The target is an SGNH hydrolase-type esterase domain-containing protein from Lactobacillaceae.

Target sequence: MDFTNKTVVTLGDSVTRGFDGTVNLRYNYPQYLAKYYNCRVSNNGINGATIYETLEKEIEKIKDKKYDIIVLMIGTNDYGHLDVPLVRVISKLTRLVRKLISEHHEAKIYAVLPLTRFDEDKNAANMIRYSDYTFNQLLDGLTEVYSAFQIPFIDWREYHSEFITDFNYKDMYQDQHVHPNAYTYRKLAFYIGDFIKNN

Starting nanobody binder, numbered sequentially rather than by an antibody scheme: QLQLVESGGGLVQAGGSMRLSCAASGSIALYIFGWHRQAPGKQRELVAAIALSNTYYDDSVKGRFTISRDNTKNTVYLQMNSLKVEDTAVYYCARSDDFFEDEVDYWGQGTQVTVSS

Predicted structure:
Amino acid sequence: MDFTNKTVVTLGDSVTRGFDGTVNLRYNYPQYLAKYYNCRVSNNGINGATIYETLEKEIEKIKDKKYDIIVLMIGTNDYGHLDVPLVRVISKLTRLVRKLISEHHEAKIYAVLPLTRFDEDKNAANMIRYSDYTFNQLLDGLTEVYSAFQIPFIDWREYHSEFITDFNYKDMYQDQHVHPNAYTYRKLAFYIGDFIKNN
Amino acid sequence: QLQLVESGGGLVQAGGSMRLSCAASGSIALYIFGWHRQAPGKQRELVAAIALSNTYYDDSVKGRFTISRDNTKNTVYLQMNSLKVEDTAVYYCARSDDFFEDEVDYWGQGTQVTVSS
């Protein structure tokens, strides 16, 4: 959808907020969307946010506001920080997506799966961290929720899979782990913006 | 006003198998379901849950029990294998948005499972 002059709210975690591992960058992916796609952006990302503990508060903050577009990018911190079984994370997301749709029936919702992440110099894709699931199992669960609600979503394993790889993550992530540098935030915005235009 | 009706319970010898069914009066597709059990003199406990294709099992049943569902029949199942005497309980089907917070929206009536030695 063309979203020039549309109002966009971005929900999520530090990657939405624009944290690089040290500071919150003034130019982050929501700000680059505003700059290059000429939309009006409200950045509601919260550093450290999780689906399980935090997303409900983000949704509550926008309950009485209207937006043309909602972009949801969240889940990496559930994997990275919580000892919460995957079924609970997915149950929570299912409920919260239903709530978001019901409260914002006029908004188009787009989802973005978490970026490829690296923990202790290892790709997290097939690694169990604190709970009962690998990062790929998280991504699969998120895909299932968004598909069930017919929400268009980006899965980086299929959409620009060259973006963050085992070969470039140390150059793309400021902390060589999960947090984009400024260059990567700009590129992230172009990938998300093009996805919104074409879906 | 969702209604949940369990069936399939009964008497089974230790080491045997049994499949419980939970028929829902409405769609189950976008909702989260679980099986609880209550042994005589004990509190009701969650044994398995399913959210879309994601499953949870209590350690006491992991590897022996399988929760599944058929959205076209609005039915949730619990396949119980390698049954033990300590699995003897009334088994309840439930729907909840969060089975780990003690908020169950709907309970079934329960079905008795008795495992004999």
């Amino acid at each position: 959808m063309d979203f020039t002059n549309k109002t966009v709210v971005t929900l999520g975690d530090s990657v939405t907020r624009g944290f690089d591992g040290t500071v919150n960058l003034r130019y982050n992916y929501p700000q680059y969307l505003a700059k290059y796609y000429n939309c009006r952006v409200s950045n509601n990302g919260i550093n450290g946010a999780t689906i399980y503990e935090t997303l409900e508060k983000e949704i509550e903050k926008i309950k009485d506001k209207k937006y043309d577009i909602i972009v949801l990018m969240i889940g990496t911190n559930d994997y990275g920080h919580l000892d919460v079984p995957l079924v609970r994370v997915i149950s929570k997301l299912t409920r919260l997506v239903r709530k978001l749709i019901s409260e914002h029936h006029e908004a188009k919702i787009y989802a973005v799966l978490p970026l490829t992440r690296f923990d202790e110099d290892k790709n997290a894709a097939n690694m169990i961290r604190y709970s009962d699931y690998t990062f790929n199992q998280l991504l699969d669960g998120l895909t299932e929720v968004y598909s069930a609600f017919q929400i268009p979503f980006i899965d980086w394993r299929e959409y620009h899979s060259e973006f963050i790889t085992d070969f470039n993550y140390k150059d793309m992530y400021q902390d060589q782990h999960v947090h984009p540098n400024a260059y990567t935030y700009r590129k992230l915005a172009f990938y998300i913006g093009d996805f919104i235009k074409n879906n | 006003q969702l209604q949940l009706v369990e069936s399939g319970g009964g008497l089974v010898q230790a080491g045997g198998s049994m499949r419980l069914s939970c028929a829902a009066s409405g769609s189950i597709a976008l909702y989260i379901f679980g099986w609880h059990r209550q042994a005589p003199g004990k509190q009701r406990e969650l044994v398995a849950a399913i959210a879309l294709s994601n499953t949870y099992y209590d350690d006491s049943v992991k590897g022996r029990f399988t929760i599944s569902r058929d959205n076209t029949k609005n039915t949730v199942y619990l396949q119980m294998n390698s049954l033990k005497v300590e699995d003897t309980a009334v088994y309840y089907c439930a729907r909840s948005d969060d089975f780990f917070e003690d908020e169950v929206d709907y309970w079934g009536q329960g079905t008795q499972v008795t495992v004999s030695s």

All structures and outcomes here are computed predictions, and none has been checked by experiment.

Should I expect p.Tyr31Gly, p.Asn54Gly and p.Phe100Leu to leave the starting binder's hold on the target intact, or alter it? They alter it, much for the worse in the prediction, so the starting design remains the parent on which the next variant is built. In that parent, binder Tyr31 lies against target Arg98, Asn54 against target Leu86 and Val87, and Phe100 against target Arg88. The variant cannot be placed reliably on the target. Two glycines remove side chains and may loosen CDR1 and CDR2, but no single change can be blamed.

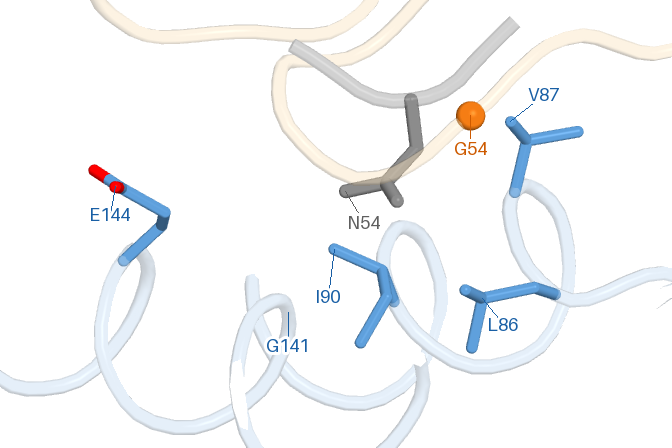
The p.Asn54Gly site near target Leu86, Val87 and Ile90, with the old side chain gray, the new one orange and target residues blue. These views use one predicted model apiece and draw its polar contacts as dashes; the discussion ignores those that don't recur across predictions.

What happens to affinity when p.Ala51Ile is introduced into the binder? Predicted affinity rises sharply, and this variant becomes the parent. In CDR2, Ala51 reaches only target Ser91, whereas isoleucine also meets Ile90 and Thr94 on the same helix. The larger, branched hydrocarbon probably fills space that a methyl group leaves empty. Among other shifts, binder Asp97 gains a salt bridge to target Arg98, and binder Asp98 moves its hydrogen bond from target Tyr52 to Ser91.

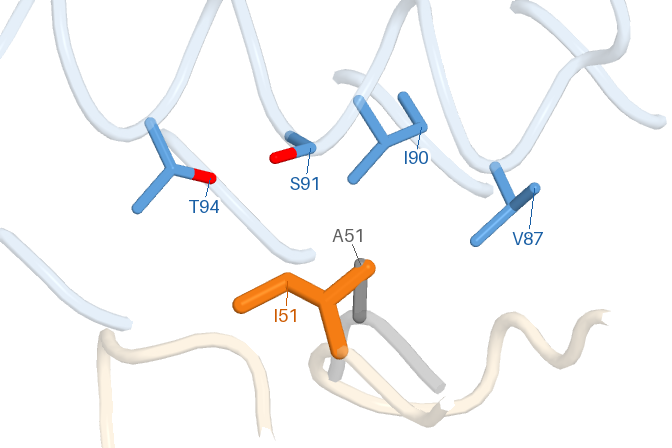
The p.Ala51Ile change beside target Val87, Ile90, Ser91 and Thr94.

What do p.Phe99Asp and p.Glu101Tyr do to the strength of the complex? They are predicted to weaken it greatly, and the parent stays. In CDR3, Phe99 covers target Val87 and Arg88 and hydrogen-bonds through its backbone to target Ser91. Aspartate trades all this for a salt bridge to target Lys92. Binder Tyr101 still touches target Arg88 but lacks glutamate's charge pairing, and binder Asp97 loses target Arg95 and Arg98. One new ion pair apparently cannot repay these losses.

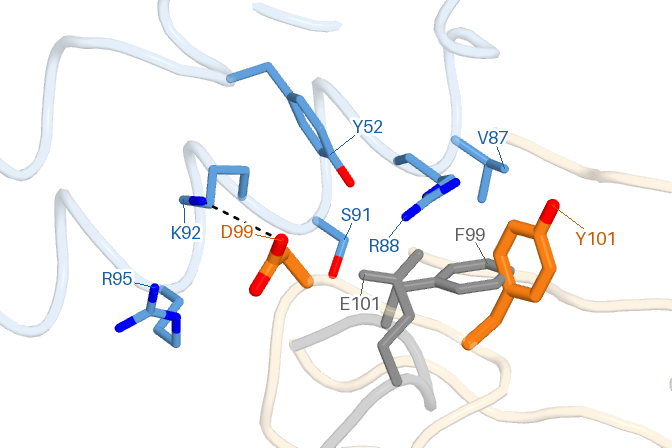
The p.Phe99Asp and p.Glu101Tyr changes with target Val87, Arg88, Ser91 and Lys92.

Do p.Ile32Leu, p.Asn54Val and p.Asp97Lys undermine what the parent already does well? No, they build on it: predicted binding improves, and all three carry forward. Binder Leu32 rests on target Ser91, which isoleucine only grazes. Binder Val54 gives up asparagine's hydrogen bond to target Glu144 and sits against target Leu86 and Val87, plausibly a better match for that nonpolar patch. Binder Lys97 loses the salt bridge to target Arg98, but stays against target Arg95 and adds a backbone hydrogen bond to target Ser91. The gain belongs to the set as a whole.

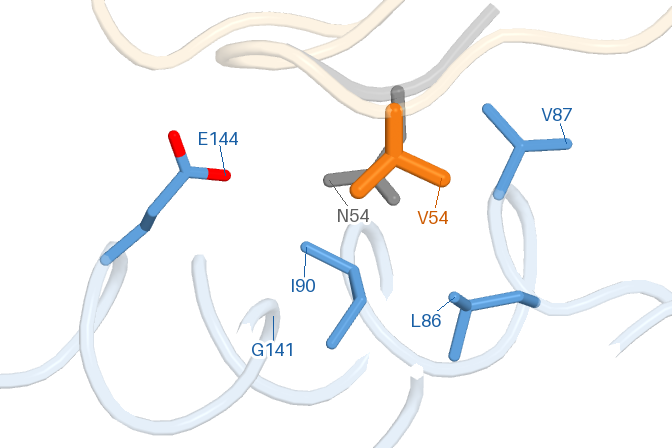
The p.Asn54Val change among target Leu86, Val87, Ile90 and Glu144.

Should I expect p.Leu32Gln and p.Ala49Phe to preserve binding, or shift it? They shift predicted binding far for the worse, and neither is kept. Binder Gln32 adds a hydrogen bond to target Ser91, and Phe49 presses on target Val87, which alanine hardly reaches. However, binder Tyr56 leaves target Pro85, and binder Lys97 loses target Ser91 and Arg95. The added bulk or polarity may displace neighbors that already fit.

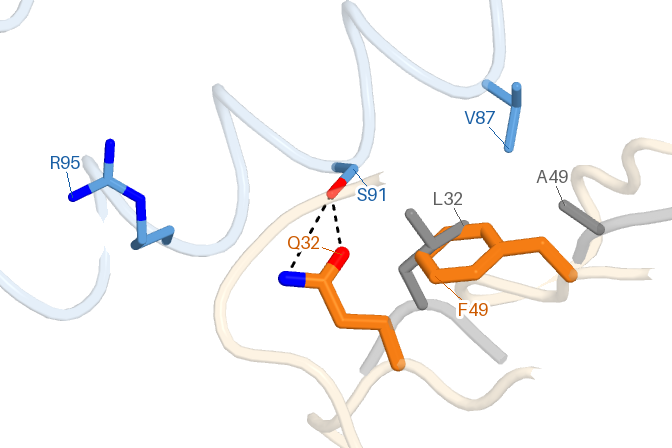
The p.Leu32Gln and p.Ala49Phe changes near target Val87, Ser91 and Arg95.

What happens to affinity when p.Lys97Asp and p.Phe100Gly are introduced? Computed affinity rises, making this variant the parent. The restored binder Asp97 keeps the backbone hydrogen bond to target Ser91 and forms a salt bridge with target Arg95, where lysine offers a like charge. Binder Gly100 gives up phenylalanine's contact with target Arg88, while binder Asp98 settles against target Tyr52. Better charge matching is a plausible cause, although the flexibility of glycine could also contribute.

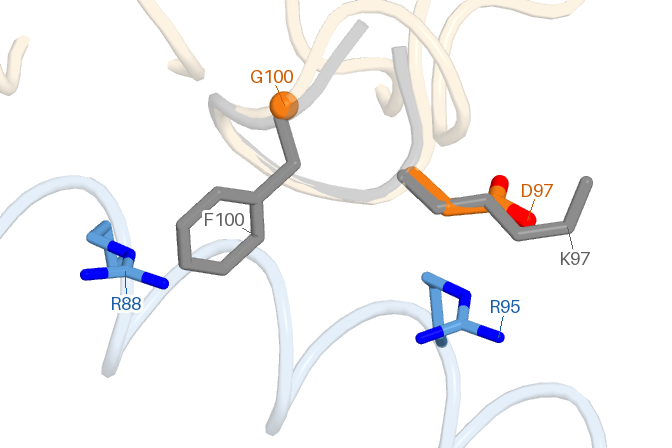
The p.Lys97Asp and p.Phe100Gly changes with target Arg88 and Arg95.

What do p.Ser53Asn, p.Val54Thr and p.Tyr56Trp do to the strength of the complex? Nothing notable is predicted, so the parent is retained. Binder Asn53, like serine, hydrogen-bonds to target Glu144, adding a backbone bond and some packing there. Binder Thr54, shaped much like valine, keeps target Leu86 and Val87 but loses Ile90. Binder Trp56 covers target Pro85 and Val87 as tyrosine does. Each replacement seems to do roughly its predecessor's job, though small gains and losses could be canceling.

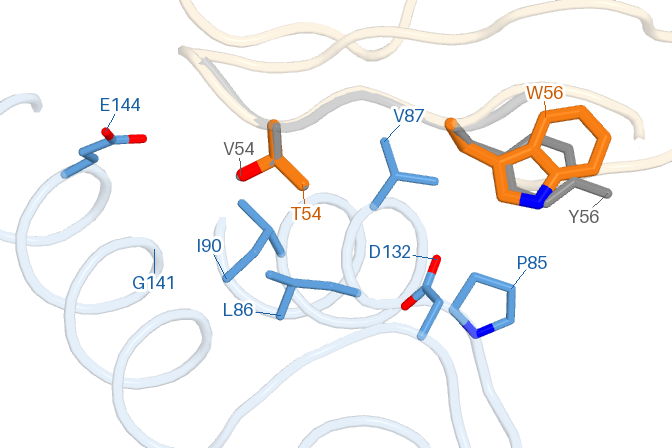
The p.Val54Thr and p.Tyr56Trp changes beside target Pro85, Leu86, Val87 and Ile90.

Do p.Ala49Gly, p.Asp97Asn and p.Phe99Thr undermine the parent's strengths? Yes, modeled binding is weaker, and the changes are dropped. Binder position 49 only brushes target Val87 either way. Neutral Asn97 loses the salt bridge to target Arg95 and the backbone bond to target Ser91, while the small Thr99 no longer covers target Val87 and Arg88. Binder Asp98 also lets go of target Tyr52, so the cost probably lies in CDR3.

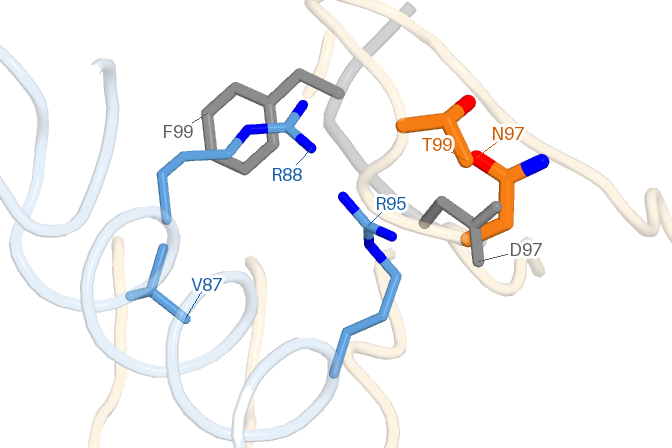
The p.Asp97Asn and p.Phe99Thr changes near target Val87, Arg88 and Arg95.

Should I expect p.Ala49Trp, p.Ile51Asn and p.Val54Tyr to leave binding intact, or alter it? They make predicted binding much worse, and the parent stands. Binder Trp49 reaches target Val87 and Ser91, and Tyr54 adds a hydrogen bond to the backbone of target Gly141. Binder Asn51 hydrogen-bonds to target Thr94 but abandons Ile90 and Ser91, and binder Asp97 loses its salt bridge to target Arg95. Losing isoleucine's nonpolar fit, or crowding in two large rings, may outweigh the new bonds.

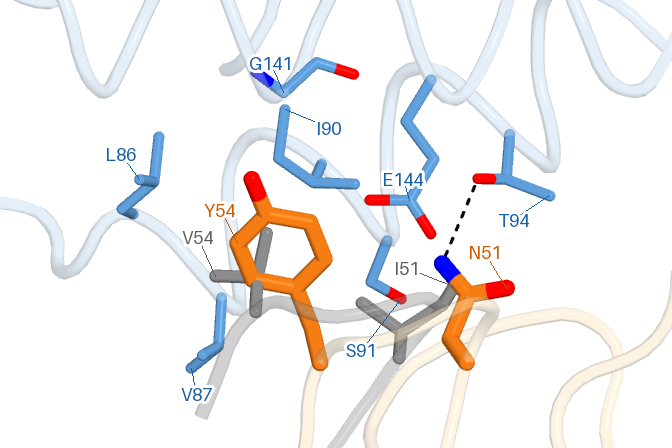
The p.Val54Tyr and p.Ile51Asn changes with target Ile90, Ser91, Thr94 and Gly141.

What happens to affinity when the binder takes on p.Ala29Gly, p.Tyr56Asp and p.Asp97Lys? Predicted affinity falls steeply, and the variant is set aside. Binder position 29 has no lasting target contact in either form. Binder Asp56 loses the ring's contact with target Pro85 and brings a negative charge near target Asp132, while Lys97 only skims target Ser91 and Arg95. Repulsion at both sites is plausible, but Lys97 also appears in an earlier improved variant, so it need not be ruinous alone.

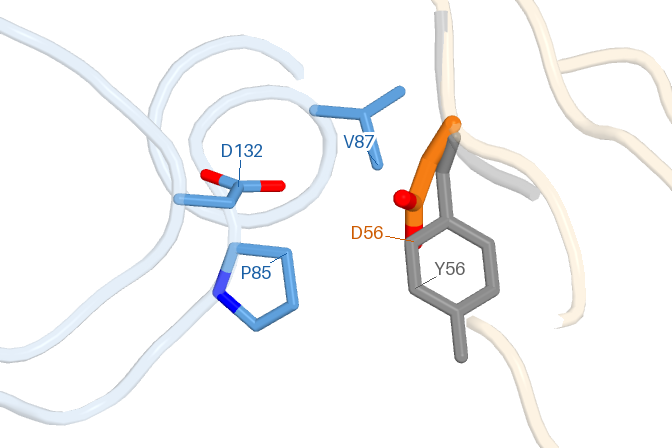
The p.Tyr56Asp change beside target Pro85, Val87 and Asp132.

What does p.Phe99Pro do to the strength of the complex? It weakens the modeled complex and is not kept. Binder Pro99 touches target Ser91 and Lys92 in place of Val87 and Arg88. Binder Asp97 loses its hold on target Ser91 and Arg95, although binder Asp102 gains a salt bridge to target Arg88. Proline removes the aromatic ring and restricts the backbone, which probably reshapes CDR3.

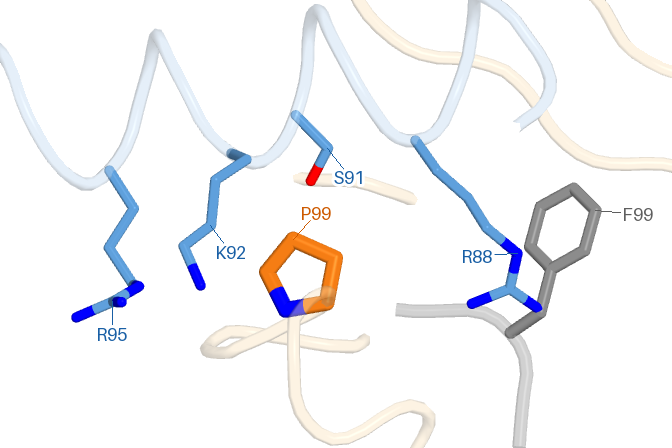
The p.Phe99Pro change near target Arg88, Ser91, Lys92 and Arg95, with the old binder laid onto the new pose.

Does p.Ile51Trp undermine what the parent does well? Yes, severely in the prediction, so isoleucine stays. Binder Ile51 fits against target Ile90, Ser91 and Thr94, whereas the tryptophan variant yields no trustworthy bound arrangement from which to read contacts. Since alanine also does much worse than isoleucine, the site probably has room for a medium-sized side chain but not a double ring.

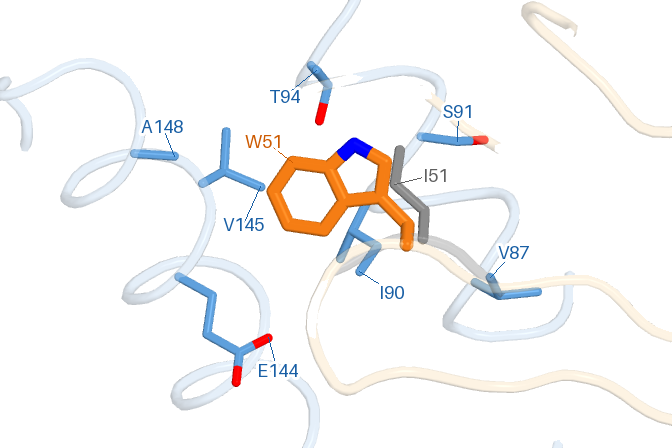
The p.Ile51Trp change with target Ile90, Ser91, Thr94 and Val145.

Should I expect p.Tyr31Glu and p.Asp98Val to preserve binding, or shift it? They shift computed binding far for the worse, leaving the parent in place. Binder Glu31 replaces tyrosine's packing against target Arg98 with a salt bridge. Binder Val98 touches target Arg95 but loses aspartate's hydrogen bond to target Tyr52 and its salt bridge to target Arg88. The neighboring binder residues Asp97 and Phe99 lose contacts too. Removing a polar anchor from CDR3 is a likely cause, though the two changes are not tested separately.

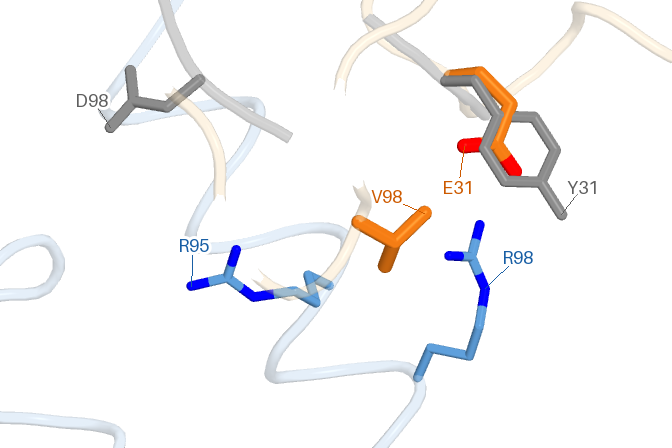
The p.Asp98Val and p.Tyr31Glu changes near target Arg95 and Arg98, with the old binder laid onto the new pose.

What happens to affinity when p.Asp97Glu and p.Phe99Trp are introduced? Predicted affinity falls, and neither carries forward. Binder Glu97 still pairs with target Arg95, and Trp99 still covers target Val87 and Arg88. However, the backbone bond from position 97 to target Ser91 disappears, as does the packing of binder Asp98 against target Tyr52. Both changes keep the chemistry while adding size, which suggests that this loop is sensitive to geometry.

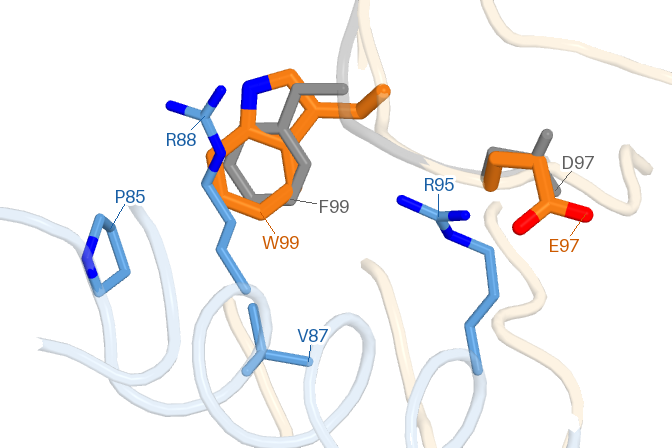
The p.Asp97Glu and p.Phe99Trp changes beside target Val87, Arg88 and Arg95.

What do p.Leu30Tyr and p.Asp97Trp do to the strength of the complex? They are predicted to weaken it, so the parent is kept. Binder Tyr30 retains leucine's contacts with target Arg98 and Phe149, and trades target Thr94 for packing and a hydrogen bond at Ala148. Binder Trp97 keeps the backbone bond to target Ser91 and lies against target Arg95, but cannot form a salt bridge. The lost charge pair may matter, as may the extra bulk at either position.

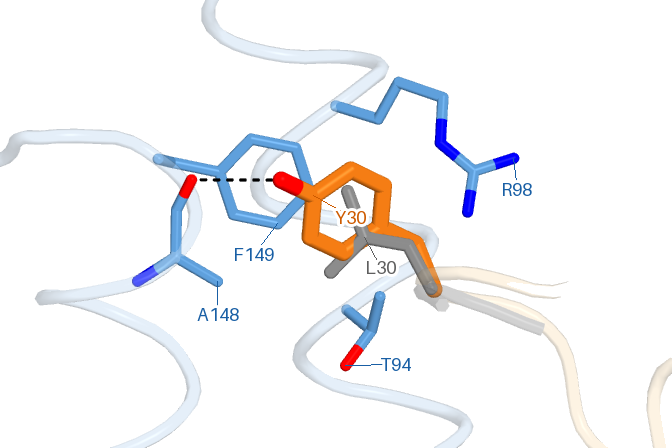
The p.Leu30Tyr change among target Thr94, Arg98, Ala148 and Phe149.

The best design overall carries p.Ile32Leu, p.Ala51Ile, p.Asn54Val and p.Phe100Gly, with position 97 back at its original aspartate. It is predicted to bind far better than the starting design, and its interface is modeled with confidence.

Final sequence: QLQLVESGGGLVQAGGSMRLSCAASGSIALYLFGWHRQAPGKQRELVAAIILSVTYYDDSVKGRFTISRDNTKNTVYLQMNSLKVEDTAVYYCARSDDFGEDEVDYWGQGTQVTVSS

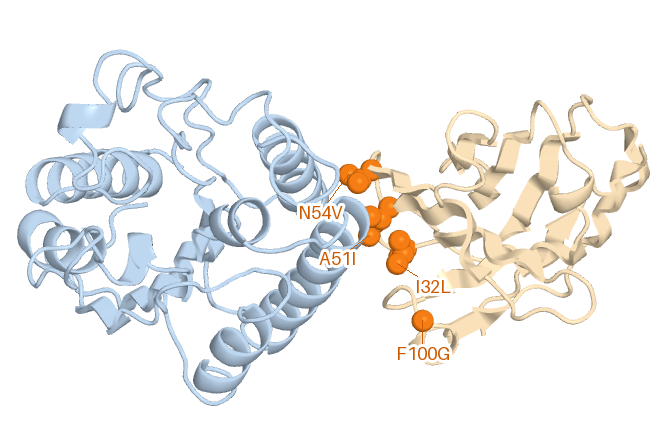
The whole final complex, with the target pale blue, the binder pale orange and side chains that differ from the start as orange spheres.

The predictions favor a binder that fits closely along the target helix running through Leu86 to Arg98. The clearest preference is a medium-sized nonpolar side chain, isoleucine, at binder position 51, against target Ile90, Ser91 and Thr94. Nearby, they favor a compact branched residue at 54 and an aromatic ring at 56 over target Pro85 to Val87, with a hydrogen-bonding residue at 53 for target Glu144. Binder Leu30, Tyr31, Leu32 and Leu52 supply further packing, though none is tested alone.

In CDR3, the predictions favor aspartate at 97 for target Arg95, aspartate at 98 for target Tyr52 and Arg88, and phenylalanine at 99 over target Val87 and Arg88, while position 100 needs no side chain. Single changes argue against alanine or tryptophan at 51 and proline at 99. Combined changes argue, less directly, against large rings at 49, polar residues at 51 or 99, an acid at 56, and new hydrogen bonds or salt bridges gained at the expense of existing packing.